Biochemist: A lone phenylalanine sits on a loop at this site of our target, a polyketide cyclase, which also presents a leucine-rich helical stretch.

The target sequence is: MAPITTSIDVDRPPAQVFAYVTDPTRFVEWQKGVVGGHMDGSGTPQVGEKCRTARRIGFAERSVTAELTHIDTPSTWGVHGVDGPIRAVVDVTVDPLDSAHRSRVTIAVDFVGHGIGKLLVPLAVRPQARKEMPRNLATLKQRLEAQPAQQN

The starting 92-residue minibinder is: DEIDEERARRILGEVMPPAELDEFLYQALIVYMQAPEEADPDLRRKLERAMGILRRILESDDPEERQRLKAEYDEVFREFREQFYRRYPEAQ

This is the structural model for those sequences.
């Protein structure tokens, strides 16, 4: 199955956009259903480092672990889920637009099902992600454009 | 090796209404999104049994076998659904 891919243009420089969209401690601000997140490391993110998030649907909450698979700041970032029956594969790309103060954010998400997740992914998870990703990116844009513009 | 969404919905749509499938899938997501300390192991086992039967339906080429499996699924889903709403009465 092809990844679910969504893009939005943000009136902020690529470095500012990248720092926000790839910071798990900020996921709660723009991703519906996320209630917490962090990287296990304490410095510059490195490939192999764990990204831990907590996600809620209704009254249910589950911690999810992903592994950082690539990073090329301020352009690309990706993680792969490593636990549970539903594992996300996420790729974020930030491209400069026609001005150093505008960026295009592209997020591509796929899901790998394990165990019962093999049915949950095609029947529930992908349809919901398809519906929610444009809404999440709209919130991302709103949050970023409310920040003071950073120089560079 | 991955299950195709359109194929799966077509096959399952031949044995149950879409609303019935959607209800089960929503409940399944709720159960699998539980924190481990709040999980109900018996409810999870019933979920896994019901999902296993849906997988067997998708793997079958035989309409009569699919019917028998749907009947088996109905018994498990009824029990799962009753216990789900006992555990989460606010979801009704």
């Amino acid at each position: 199955m092809a990844p679910i891919t969504t893009s939005i243009d943000v009136d902020r420089p690529p470095a500012q956009v990248f720092a926000y969209v790839t910071d798990p401690t900020r996921f709660v601000e723009w991703q519906k259903g996320v209630v917490g997140g962090h990287m296990d490391g304490s410095g510059t993110p490195q490939v192999g480092e764990k990204c831990r998030t907590a996600r809620r649907i209704g009254f249910a909450e589950r911690s999810v672990t992903a592994e950082l698979t690539h990073i090329d700041t301020p352009s690309t970032w990706g993680v792969h889920g490593v636990d549970g029956p539903i594992r996300a594969v996420v790729d974020v790309t930030v491209d400069p637009l026609d001005s150093a103060h505008r960026s295009r954010v592209t997020i591509a998400v796929d899901f790998v099902g394990h165990g019962i997740g093999k049915l949950l992914v095609p029947l529930a998870v992908r349809p919901q992600a398809r519906k929610e990703m444009p809404r999440n990116l709209a919130t991302l844009k709103q949050r970023l454009e409310a920040q003071p513009a950073q120089q560079n | 090796d991955e299950i195709d969404e359109e194929r799966a919905r077509r096959i399952l749509g031949e044995v149950m209404p879409p609303a019935e499938l959607d209800e089960f899938l929503y409940q399944a997501l709720i159960v699998y999104m539980q924190a481990p300390e709040e999980a109900d192991p018996d409810l999870r086992r019933k979920l896994e049994r019901a999902m296993g039967i849906l997988r067997r339906i998708l793997e079958s080429d035989d309409p009569e076998e699919r019917q028998r499996l749907k009947a088996e699924y109905d018994e498990v889903f009824r029990e799962f659904r009753e216990q789900f709403y006992r555990r989460y009465p606010e979801a009704q």

Structural biologist: Every structure and binding effect here is a computed best guess, not a measurement.

Biochemist: The first step mutates the binder with D4P, where loop residue Asp4 has no steady target contact. Does binding get better or worse?

Structural biologist: Most likely neither, by prediction, so the starting design remains the parent, our best so far. Pro4 only grazes the target's Met1, probably too little to matter.

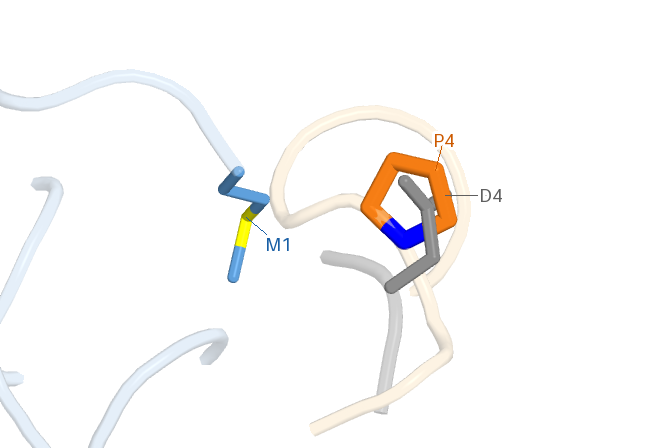
D4P near target Met1, with the old side chain gray, the new one orange and target residues blue. These views use one predicted model apiece and draw its polar contacts as dashes; the description keeps to bonds found in a majority of the models.

Biochemist: Next come M33A, R55M and E90Q. Met33, on the binder's second helix, lies against target Arg55, Ile57 and Arg62. The binder's own Arg55, on its third helix, brushes target Gly115 and Leu119, and its loop residue Glu90 meets target Phe59. Is the result stickier?

Structural biologist: Yes, it is predicted to be stickier, and becomes the parent. Ala33 keeps target Ile57, Met55 rests on target Lys118 and Leu119, and Gln90 stays on Phe59. Binder Tyr32 gains packing against target Ile57 and Arg62. A smaller neighbor may let it settle closer, but no mutation can take sole credit.

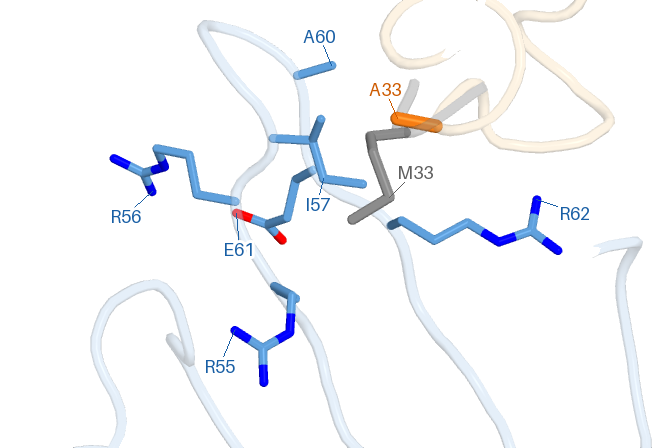
M33A with target Arg55, Ile57 and Arg62 among the surrounding residues.

Biochemist: What's the verdict on L29Y with M51L? Second-helix Leu29 touches target Leu120, while third-helix Met51 spans target Ile116, Leu119 and Leu120.

Structural biologist: Unfavorable: much weaker predicted binding, so the parent stays. Tyr29 adds target Ile57 and Ile86, while Leu51 loses Leu120. The ring may be too bulky or polar for that greasy patch, or methionine's reach may be missed.

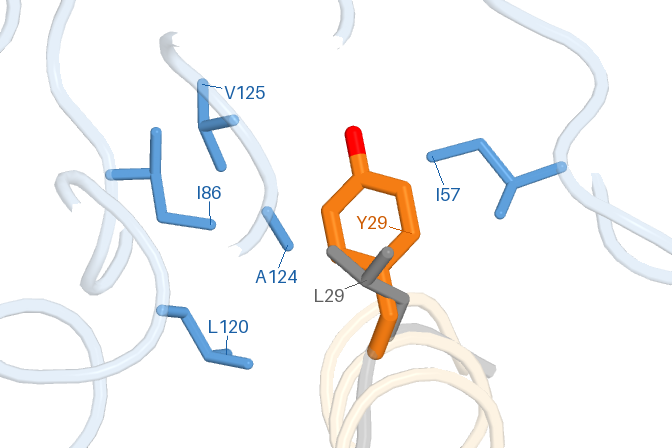
L29Y among target Ile57, Ile86, Leu120, Ala124 and Val125.

Biochemist: R44W changes a third-helix arginine with no consistent target contact. Tighter, looser or the same?

Structural biologist: Tighter in the prediction, and it is carried forward. Trp44 lies against target Ile116, plausibly extending the hydrophobic cover around it, although binder Glu5 loses contact with target Pro122.

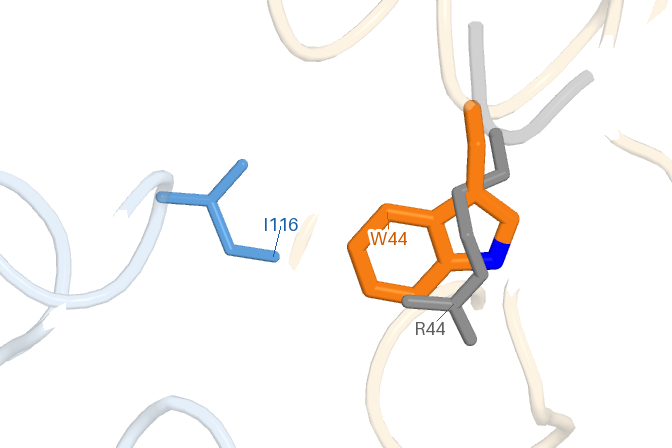
R44W beside target Ile116.

Biochemist: Leu25, on the second helix, rests on target Leu123. Does L25S make binding worse or better?

Structural biologist: Worse is the expectation, so leucine stays. Ser25 only skims target Leu120 and Leu123, and is probably too small and polar to cover them.

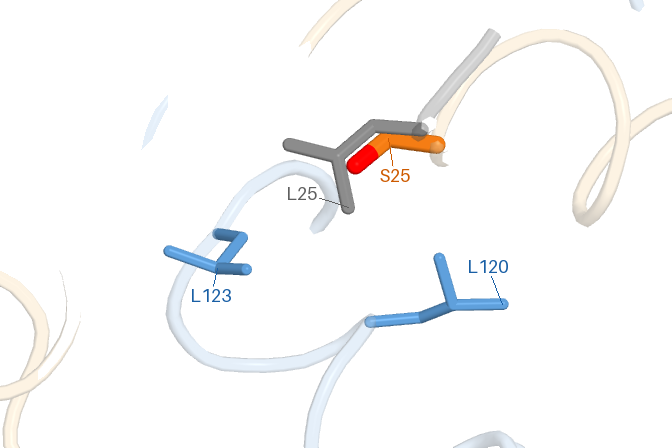
L25S near target Leu120 and Leu123.

Biochemist: Its neighbor Tyr26 just brushes target Phe59. Is Y26L likely to make the binder stickier?

Structural biologist: No, it is modelled as less sticky, and the parent stands. Leu26 has no stable target contact. The ring's reach may help, but such a faint contact doesn't really explain the loss.

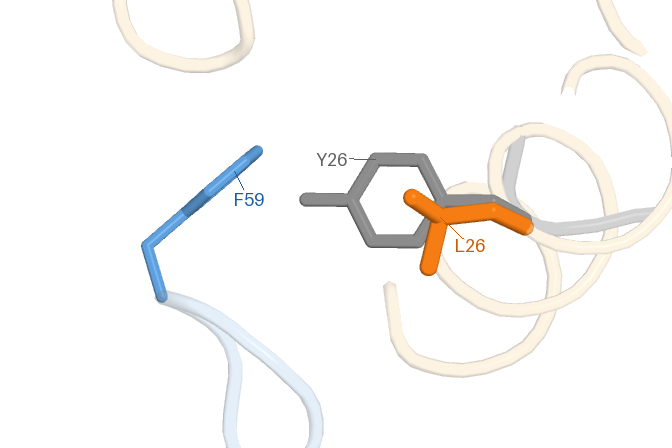
Y26L near target Phe59.

Biochemist: What's the verdict on L25F, Y32M and L47Q together? Leu25 meets target Leu123, and third-helix Leu47 meets target Ile116. Second-helix Tyr32 contacts target Ile57, Arg62, Pro85 and Ile86, and its backbone hydrogen-bonds to Arg62.

Structural biologist: Indifferent: no real predicted change, so none is kept. Phe25 spreads over target Leu119, Leu120, Leu123 and Ala124. Met32 loses Ile57 and the hydrogen bond, while Gln47 still reaches Ile116. Gains and losses may cancel.

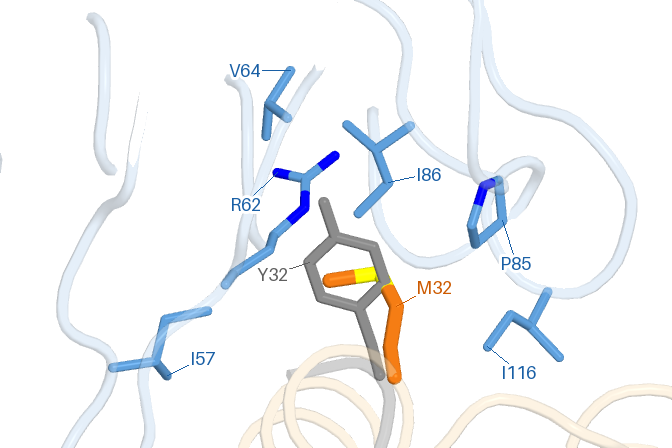
Y32M with nearby target residues including Ile57, Arg62, Pro85 and Ile86.

Biochemist: A35D alters a binder loop residue that makes no regular target contact. Tighter, looser or the same?

Structural biologist: About the same, as computed, and the parent is unchanged. Asp35 doesn't engage the target either, which probably explains it.

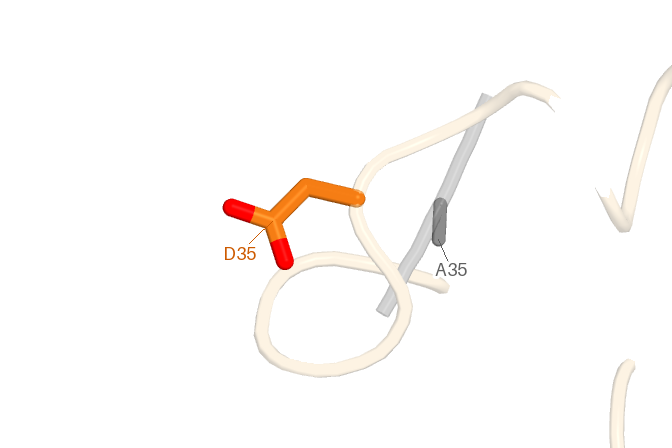
A35D, with no target residue close enough to draw.

Biochemist: This step combines I3E, M55I and Y88Q. In the binder's loops, Ile3 lies on target Leu119 and Pro122, and Tyr88 on target Phe59. Met55 also touches target Leu119. Better or worse?

Structural biologist: Far worse, by prediction, so all are dropped. Ile55 keeps Leu119, but Glu3 and Gln88 both lose hold of the target, and binder Glu2 leaves target Met1. Losing nonpolar packing at two separate patches is a likely cause, though the shares can't be separated.

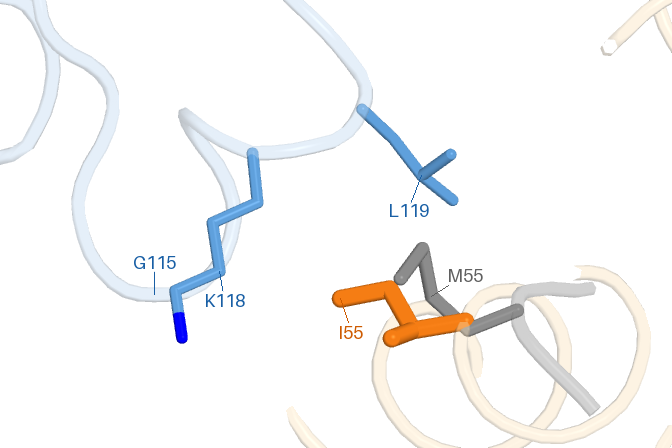
M55I beside target Gly115, Lys118 and Leu119.

Biochemist: Would I3P with L29M be stickier? Ile3 has those contacts with target Leu119 and Pro122, and Leu29 sits on target Leu120.

Structural biologist: No, predicted binding is about unchanged, and the parent stays. Pro3 makes only glancing contacts, while Met29 reaches target Ile57, Ile86, Leu120, Ala124 and Val125. Flexible methionine may fill that patch well enough to offset the lost isoleucine.

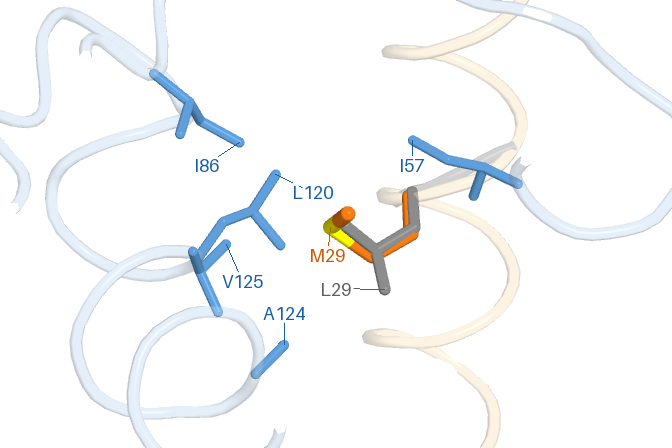
L29M among target Ile57, Ile86, Leu120, Ala124 and Val125.

Biochemist: And the verdict on D22E with Q90E? Second-helix Asp22 has no steady partner on the target, and Gln90 touches target Phe59.

Structural biologist: Indifferent, with no real computed change, so neither is adopted. Glu22 remains disengaged and Glu90 still touches Phe59. That contact appears to accept either an amide or an acid.

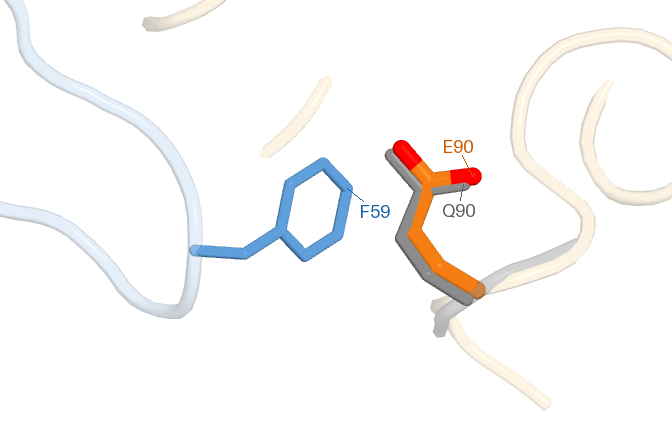
Q90E beside target Phe59.

Biochemist: Now take Y32I with Y88F. Tyr32 has its backbone hydrogen bond to target Arg62 and its packing against target Ile57, Arg62, Pro85 and Ile86. Tyr88 rests on target Phe59. Tighter, looser or the same?

Structural biologist: Tighter, as modelled, making this the new parent. Ile32 contacts target Pro85 and Ile116, and Phe88 stays on Phe59. The old hydrogen bond goes, but binder Gln34 forms one to the backbone of target Glu61, and binder Leu25 gains target Leu120. The second helix may be seated better, although either mutation could be responsible.

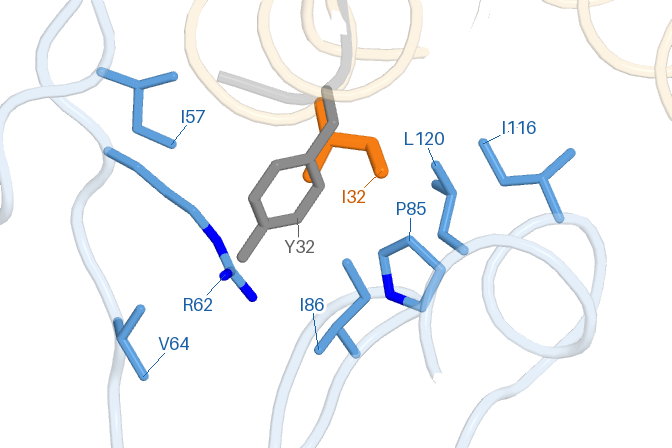
Y32I with surrounding target residues including Arg62, Pro85 and Ile116.

Biochemist: On the third helix, Leu47 meets target Ile116 and Met55 meets target Leu119. Is binding better or worse with L47I and M55R?

Structural biologist: Neither, according to the prediction, so the parent holds. Both replacements keep those partners. Binder Glu5 gains a salt bridge to target Arg126, while binder Leu54 loses Leu119. Arginine's hydrocarbon stem can presumably stand in for methionine.

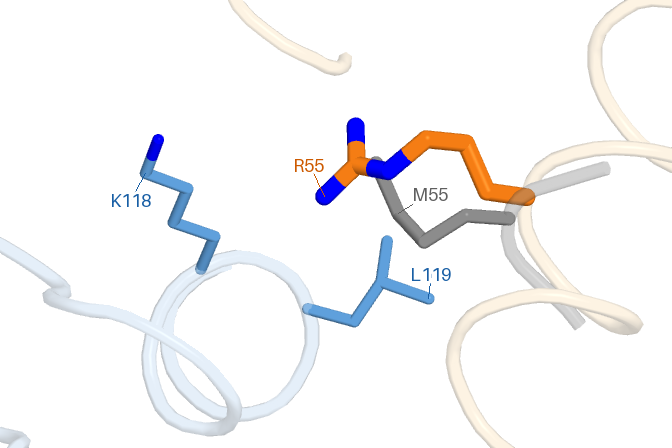
M55R beside target Lys118 and Leu119.

Biochemist: Do A8F, I30M and Q90M make it stickier? First-helix Ala8 grazes target Leu123, second-helix Ile30 lies against target Ile57 and Phe59, and Gln90 touches that same phenylalanine.

Structural biologist: No, it is predicted to be far less sticky, and none is kept. Phe8 covers target Leu119, Pro122 and Leu123, but binder Ile3 loses Leu119. Met30 and Met90 both touch Phe59, with Met30 giving up Ile57. The new ring may crowd Ile3, or position 30 may need its branched shape; this step can't distinguish them.

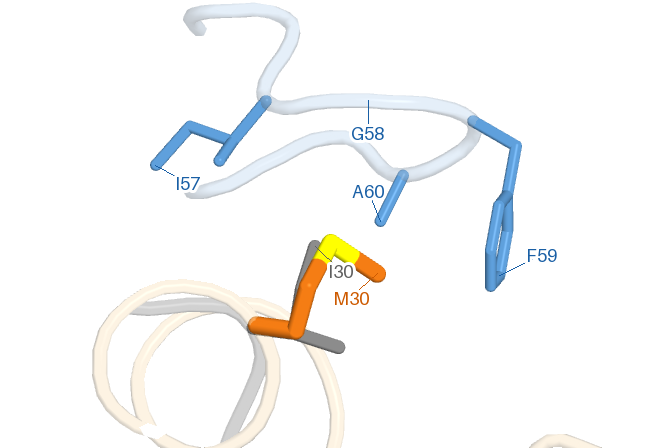
I30M near target Ile57, Gly58, Phe59 and Ala60.

Biochemist: What's the verdict on Q34N? Second-helix Gln34 rests on target Ala60 and hydrogen-bonds to the backbone of target Glu61.

Structural biologist: Unfavorable: weaker predicted binding, so glutamine stays. Asn34 keeps Ala60 but loses the hydrogen bond, probably because it is one methylene shorter. Binder Ile32 gains a backbone hydrogen bond to target Arg62, apparently without making up the loss.

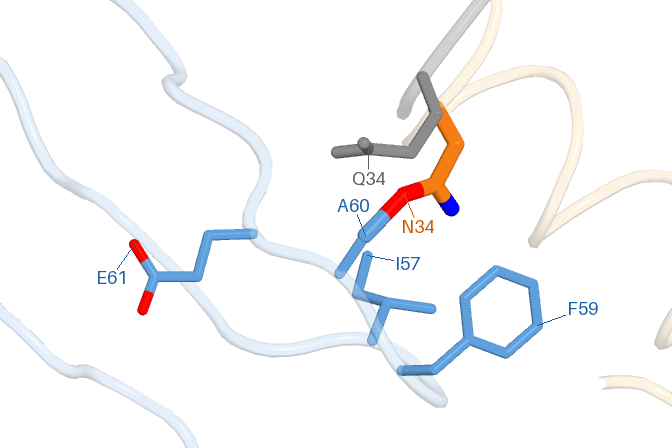
Q34N near target Ile57, Phe59, Ala60 and Glu61.

Biochemist: Which design comes out best overall?

Structural biologist: The one carrying Y32I, M33A, R44W, R55M, Y88F and E90Q. It is predicted to bind far better than the start, with a confidently modelled interface.

Its sequence is: DEIDEERARRILGEVMPPAELDEFLYQALIVIAQAPEEADPDLWRKLERAMGILMRILESDDPEERQRLKAEYDEVFREFREQFYRRFPQAQ

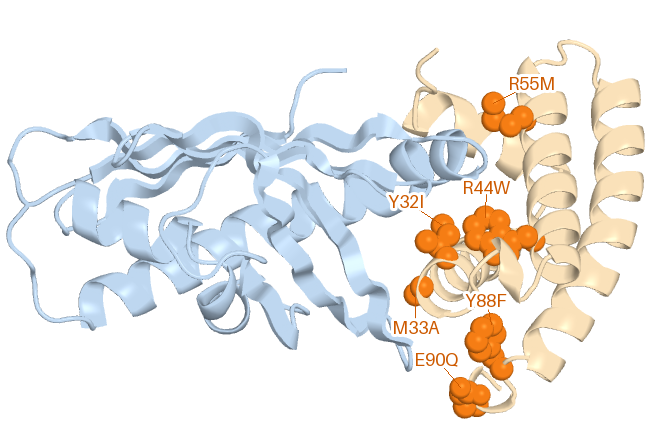
The whole final complex, with the target pale blue, the binder pale orange and side chains that differ from the start as orange spheres.

Biochemist: So what does this target want from a binder?

Structural biologist: The predictions favor hydrophobic cover over target Ile116, Leu119, Leu120 and Leu123, supplied by binder Ile3, Leu25, Leu29, Trp44, Leu47 and Met51. Single mutations give the clearest support for tryptophan at 44 and a sizeable nonpolar side chain at 25. Around the target's Phe59 loop, they favor binder Tyr26 and a glutamine at 34 long enough to reach the target backbone.

Combined mutations suggest, less certainly, isoleucines at binder positions 30 and 32, a small residue at 33 and an aromatic ring at 88. The best design also keeps a salt bridge from Glu5 to target Arg130 and a hydrogen bond from Arg9 to the backbone of target Leu123, though neither position is varied. Binder positions 4, 22, 35, 47 and 55 look tolerant.

The predictions argue against serine at 25, leucine at 26 and asparagine at 34, and probably against polar replacements at 3 and 88. Extra contact alone isn't enough: the variants with new rings at 8 or 29 touch more of the target there, yet are predicted to bind far worse.